Shaping a minibinder against a DUF2147 domain-containing protein

The target is a DUF2147 domain-containing protein from an Alphaproteobacteria bacterium: MRAFSRLLIALCAVTQSAAAQPGASPEGRWLTERKHGIVEIYRCGADGTLCGRLVWFRIEQGDTNTQGVDLHNPDPARRNRSLCGLVFMTGFKPAAANVWEQGELYDPESGHTYHGTINLQPDGTLRLRGYIGIPLLGESNVWTRHIGPVPPCPNH

The starting design is a 64-residue minibinder: SEQEEEDLAEFERLKKELYRKRDAGLMSEEDVQAIIAEIAKLLETSPEAARIAMDYLKRRLSRM

Computed backbone of the complex, before any changes:
């Protein structure tokens, strides 16, 4: 009769705390919600300010931006710069545990700049909210952590 | 100007839709008034930003 070993295994699975892991960091590589880009988030200030750069992106059939450049930038002198390595997130300041606020978010598809907020979620995803004026006038995207190598950008 | 008239007309349409969502219990009075106040401010200070915000709001309300 081998009944003793099965009872001990079941007891260990039930008592785990649901508390968030200490030391979770938004730094690293993130796959965008629609899987069209990989973003590297990094510290860009001694106060814990975060920035983000586009380290990979996808060009789909039918896209008008076949060259992977900053085509719609409001400054004509910047329209030929590569999207690969573009710093499009700046000034995301620590506001609370797992919250960075007051960021600037540049969207190269529209050429528009928005206010930004980052929340590191308990499930290990990253919520990015871009808005105009007040947060009620905005959209959220959920990014997942990217593991493994980053593919080369198109038109490298 | 013609653009200013178009912007104000769109704002009026969006206010009506916001009130409908509030009356249906889908938005609070506080949120509706905050949105209206911010778009009104943007129309005075940055009409291009107001148009972007109104376009976003129009899409959001259509999904509710």
């Amino acid at each position: 009769m081998r009944a003793f070993s099965r009872l001990l295994i079941a007891l260990c699975a039930v008592t785990q705390s649901a508390a968030a892991q200490p030391g979770a960091s938004p730094e690293g590589r993130w796959l965008t919600e629609r899987k069209h880009g990989i973003v590297e988030i990094y510290r860009c200030g001694a106060d814990g300010t975060l920035c983000g750069r586009l380290v990979w992106f996808r060009i789909e059939q039918g896209d008008t931006n076949t060259q992977g450049v900053d085509l719609h930038n409001p400054d004509p002198a910047r329209r030929n710069r590569s999207l690969c390595g573009l710093v499009f997130m700046t000034g995301f300041k620590p506001a609370a545990a797992n919250v960075w606020e007051q960021g600037e978010l540049y969207d190269p598809e529209s050429g528009h700049t928005y206010h930004g907020t980052i929340n590191l979620q308990p499930d290990g995803t990253l919520r990015l909210r871009g808005y105009i004026g007040i947060p009620l006038l905005g959209e959220s995207n959920v990014w997942t952590r990217h593991i493994g190598p980053v593919p080369p950008c198109p038109n490298h | 100007s013609e653009q200013e008239e178009e912007d104000l007309a769109e704002f009026e349409r969006l206010k009506k839709e916001l009130y409908r969502k509030r009356d249906a219990g889908l938005m609070s009075e506080e949120d509706v008034q905050a949105i209206i106040a911010e778009i009104a401010k943007l129309l005075e200070t940055s009409p291009e930003a107001a148009r972007i915000a109104m376009d976003y709001l129009k899409r959001r309300l259509s999904r509710m």

The site combines a hydrophobic target loop (I132, G133, I134, L136, L137) with strand residues including H112, Y114, G138 and E139. The binder's second helix lays D31, I35, E38 and I39 along the loop, while its third contributes I52, A53, Y56 and R60. All structures and binding effects here come from computation, not measurement.

In round 1, the binder bearing E44K+I52L is predicted to engage the target more tightly than the start. Position 44 makes no lasting contact either way, and L52 meets target H112, Y114 and I132 just as isoleucine does, so the contacts don't explain the gain. This becomes the parent, the running best on which replacements are made.

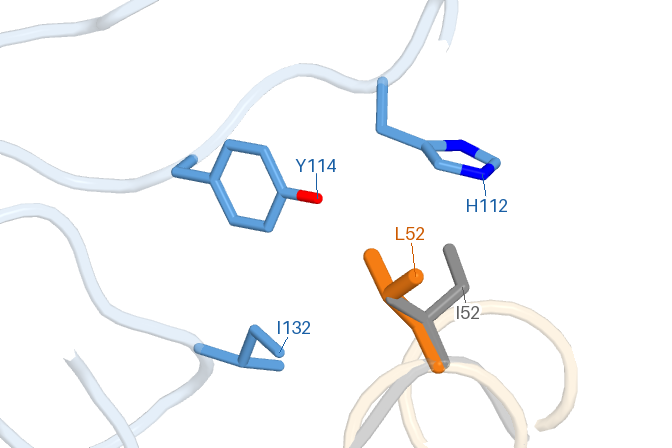
I52L beside target H112, Y114 and I132, with the old side chain gray, the new one orange and target residues blue. Each close-up shows one of several predicted models, with close polar atoms joined by dashes; some don't hold up in repeat predictions, and the text doesn't count them.

If D31N+I35L+E38R+A49V is introduced in round 2, binding is expected to weaken sharply. The parent's D31, I35 and E38 cover target G133, I134, L136 and L137, and reshaping them together may spoil that fit. The variant cannot be placed reliably, and the parent stays.

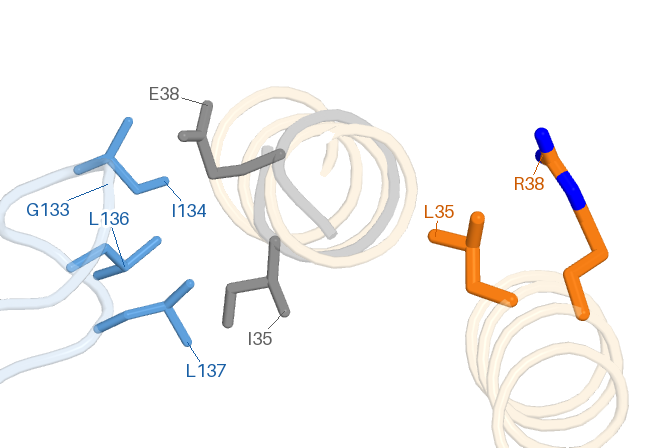
E38R and I35L overlaid on the parent's pose, near target G133, I134, L136 and L137.

Round 3's I35Q+E38D variant shows much poorer predicted binding and is dropped. It has no dependable pose, but a polar glutamine would plausibly suit target L136 and L137 badly, and aspartate offers target I134 less carbon chain than glutamate.

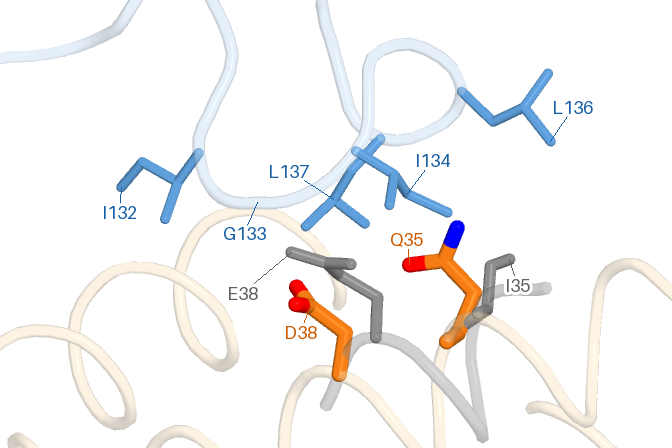
E38D and I35Q with target I132, G133, I134, L136 and L137.

Computationally, the binder carrying Y56F in round 4 compares favorably with the parent and replaces it. Tyrosine rests on target L137, G138 and E139 and hydrogen-bonds to the G138 backbone. Phenylalanine gives up that bond but adds target Y114, Y131 and I132, suggesting that the ring settles better without its hydroxyl. Binder A53 also reaches target L137 and binder R59 forms a salt bridge with target E139, though binder L52 leaves target Y114.

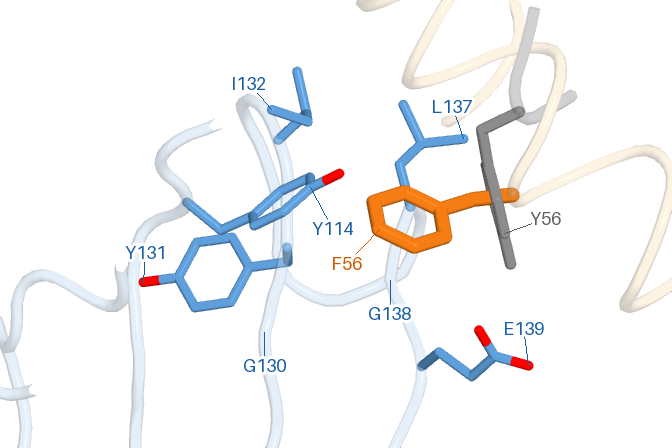
Y56F among target Y114, Y131, I132, L137, G138 and E139.

In round 5, E38D+A53I+F56I+R60V leaves a far weaker binder in the prediction, so the parent stands. No trustworthy pose emerges. Possible costs are the lost ring at 56 and crowding where the binder's small A53 meets target I132 and L137.

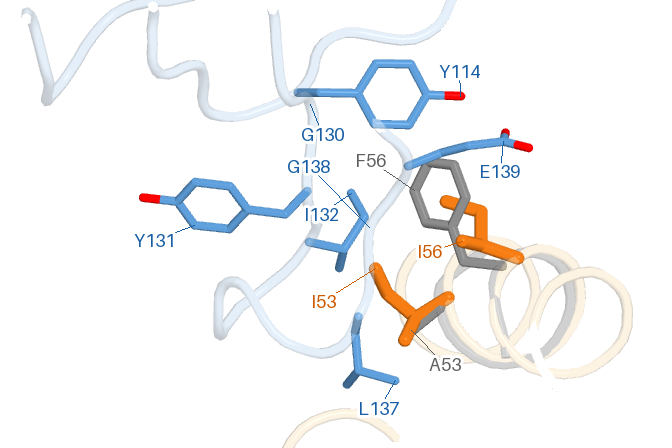
F56I and A53I overlaid on the parent's pose, near target Y114, I132, L137 and E139.

The round 6 binder, bearing A34V+I35M+L52H+F56S, is predicted to engage far less tightly and is discarded. V34 and M35 meet the target loop, but H52 loses target I132, and S56 only grazes the surface the ring covers. The salt bridge to target E139 also goes. Lost nonpolar packing is a likely cause.

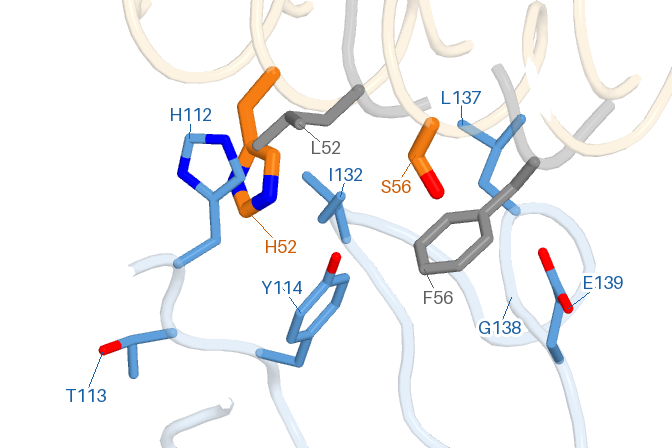
F56S and L52H with target H112, Y114, I132 and E139.

If E38D+I39M+L42F+L52I goes in for round 7, modelled binding falls steeply, and the parent is kept. D38 gains a hydrogen bond to the target's I134 backbone and F42 reaches target I132 and G133, yet binder A53 loses target I132 and L137. Perhaps the added bulk holds the third helix away.

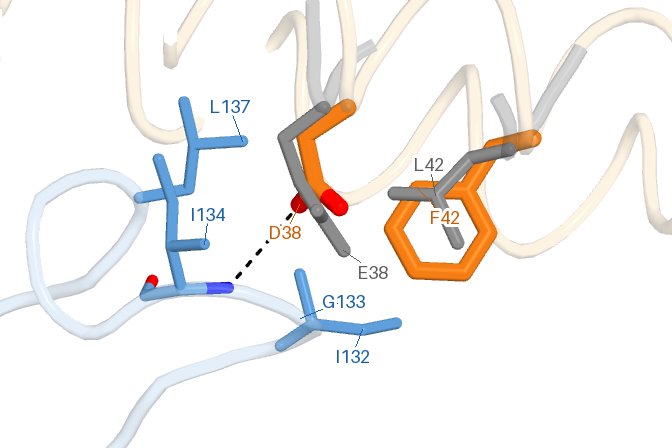
E38D and L42F beside target I132, G133, I134 and L137.

Round 8's A34Y+E38L+L52F+F56M variant shows far poorer computed binding and is set aside. It adds rings at 34 and 52 while removing the one lying against target Y114 and I132. With its placement uncertain, contacts cannot say which replacement matters.

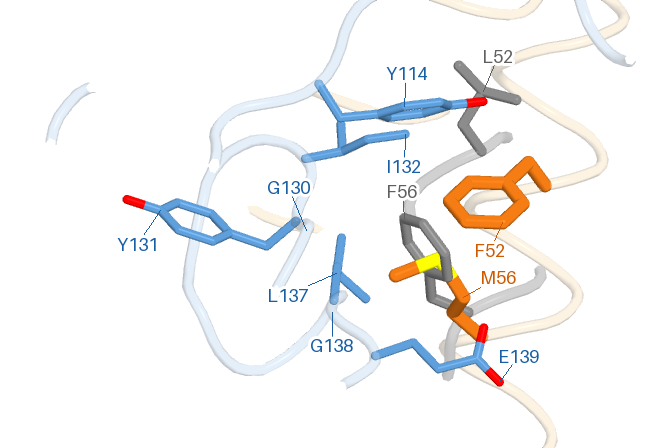
F56M and L52F with target Y114, Y131, I132 and L137.

In round 9, the binder carrying M27I+E38V+A49M+L52V binds favorably in the computation compared with the parent. Where A49 only brushes target I132, methionine lies against both it and target H112. V52 trades target H112 for Y114, and V38 keeps target I134 and L137 without bringing a charge to them. Position 27 has no lasting contact.

Elsewhere, binder E48 hydrogen-bonds to target H112, and binder L57 takes over from A53 against target L137. Binder R60 loses its bond to the target's L136 backbone and nears the like-charged target R129. Better nonpolar coverage may explain the gain, though no single replacement can be credited. All four enter the new parent.

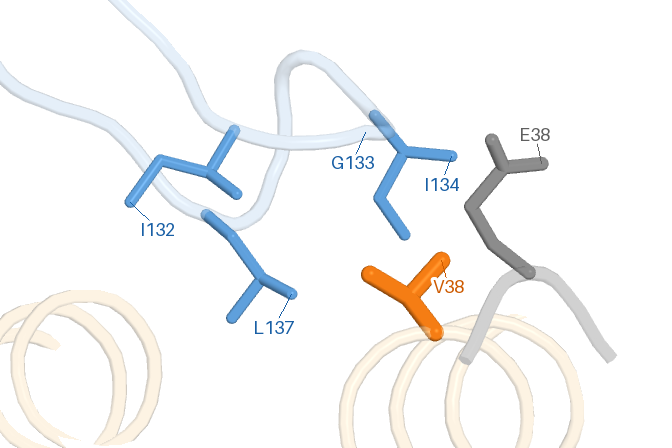
E38V beside target I132, G133, I134 and L137.

In round 10, I39Y+M49D leaves a much weaker predicted binder, which is not kept. The pose changes: Y39 leaves target L137 for I132 and G133 and hydrogen-bonds to target H115, while D49 loses methionine's hold on target H112 and I132. A short, charged side chain probably cannot supply that packing.

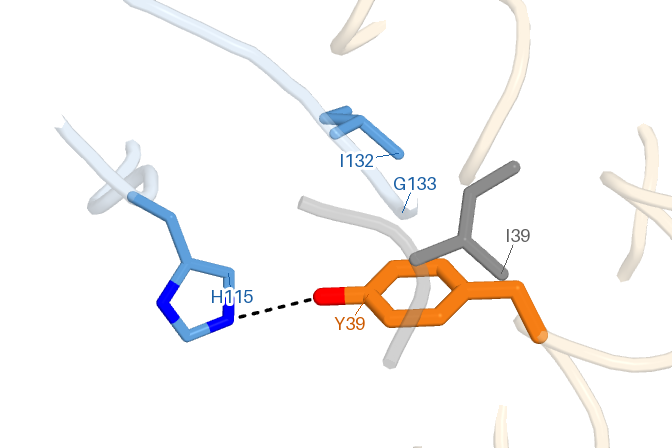
I39Y with target H115, I132 and G133, the parent overlaid on the new pose.

The round 11 binder, bearing V38Y+D55E+F56M+M64Q, is expected to engage much less tightly, so the parent remains. Y38 spreads over more of the target loop, but M56 lacks the parent ring's contacts with target F4, L137 and E139. Binder I35 and L57 also lose target L137, while E55 and Q64 make no stable contact. Uncovering that leucine may be the main cost.

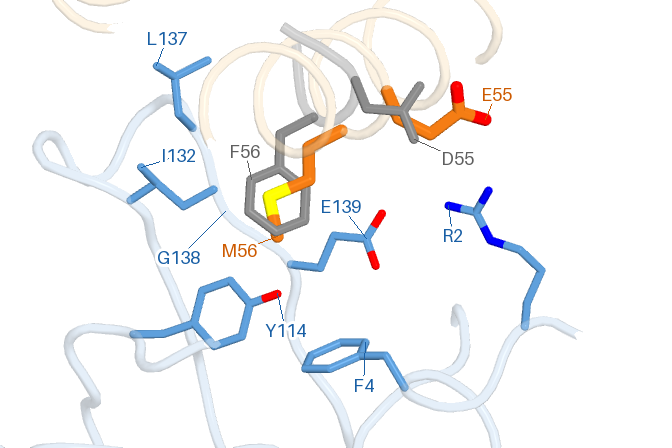
F56M and D55E with target R2, F4, Y114, L137 and E139.

If I35V is introduced in round 12, predicted binding stays about the same. Valine still meets target L136 and L137, and binder R60 now leans on target L136, so isoleucine's extra carbon seems dispensable. The parent keeps I35.

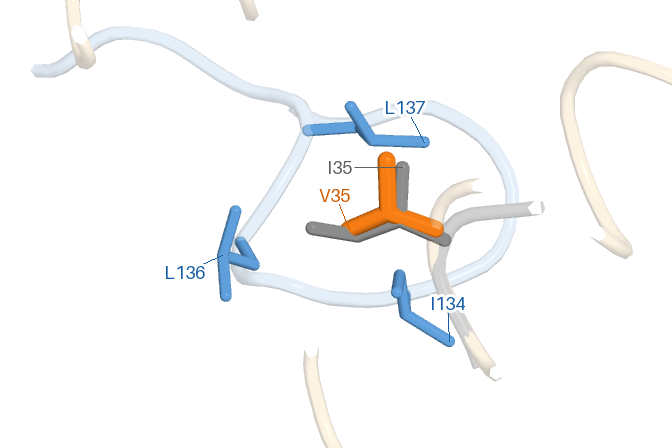
I35V beside target I134, L136 and L137.

Round 13's A34Y+I35M+I39K+F56V variant shows much poorer modelled binding and is dropped. The binder sits differently, with Y34 off the target, M35 on target I134 and L137, and K39 moved from target L137 to I132 and G133. V56 merely skims target D107, S110, H112 and Y114. Both the new charge and the missing ring could drive this shift.

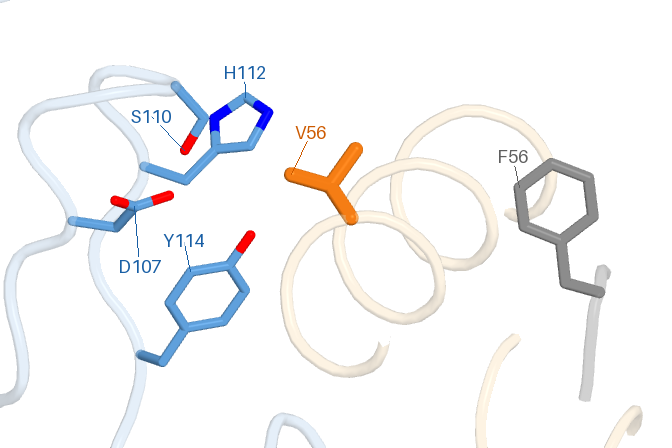
F56V with target D107, S110, H112 and Y114, the parent overlaid on the new pose.

Computationally, the binder carrying R59K in round 14 binds comparably to the parent. Lysine loses arginine's contact with target A3 but keeps the salt bridge to target E139, suggesting that either positive side chain serves. R59 stays.

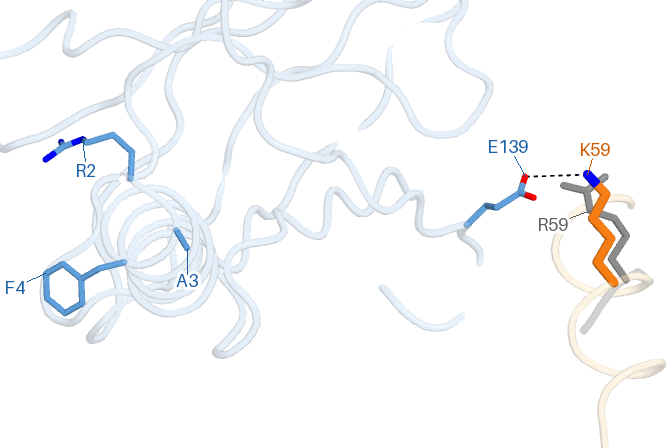
R59K with target R2, A3, F4 and E139.

In round 15, L57Y leaves a far weaker binder by prediction and is rejected. Leucine rests against target L137, and a larger, rigid ring with a hydroxyl may not fit there. The variant gives no reliable pose to confirm this.

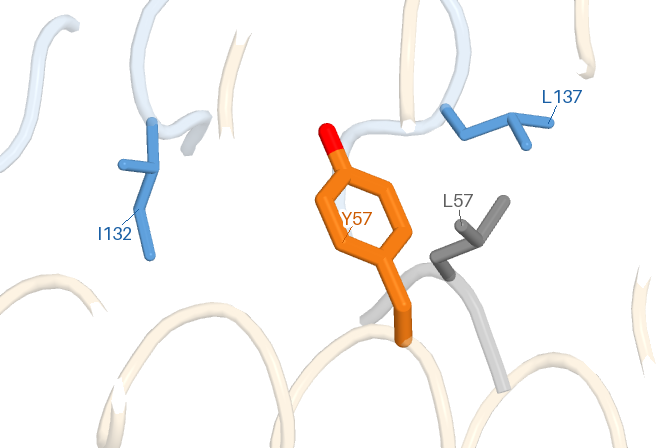
L57Y beside target I132 and L137.

The round 16 binder, bearing L42A+F56R, is predicted to engage less tightly than the parent, which is retained. A42 loses a faint contact with target I132. R56 still lies along target Y114, G138 and E139 and hydrogen-bonds to the target's G130 backbone, but that apparently does not repay losing target F4, I132 and L137.

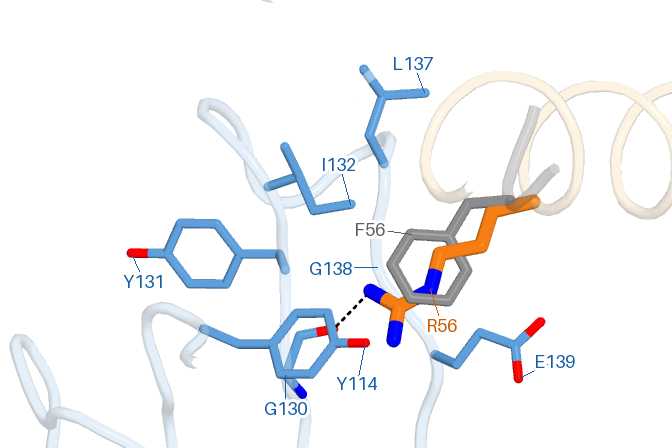
F56R among target Y114, G130, I132, L137, G138 and E139.

The best design is the round 9 parent, M27I+E38V+E44K+A49M+I52V+Y56F relative to the start, with far better predicted binding and a confidently modelled interface: SEQEEEDLAEFERLKKELYRKRDAGLISEEDVQAIIAVIAKLLKTSPEMARVAMDFLKRRLSRM

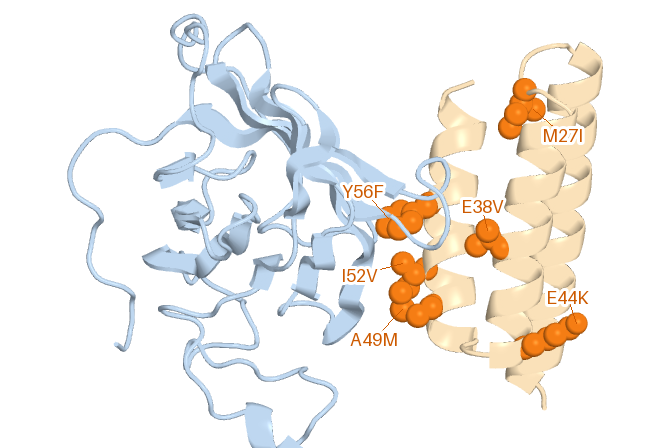
The final complex, with the target pale blue, the binder pale orange and side chains that differ from the start as orange spheres.

The predictions favor a closely fitted nonpolar face over target I132, I134, L136 and L137. The clearest preference is phenylalanine at binder position 56, spanning the loop and the neighboring strands. Around it, they favor isoleucine or valine at 35 and leucine at 57. Binder V38, M49 and V52 are supported only as a group, and I39 is never replaced alone. At the edges, the favored design puts D31 against target L136, E48 by target H112, and arginine or lysine at 59 opposite target E139.

The predictions argue against tyrosine at 57. Less certainly, because these come in combinations, they also disfavor nonaromatic residues at 56, aspartate at 38, and polar or charged side chains at 35, 39 and 49. Variants that gain a hydrogen bond while giving up packing on target I132 or L137 tend to fare worse unless other side chains take that packing over.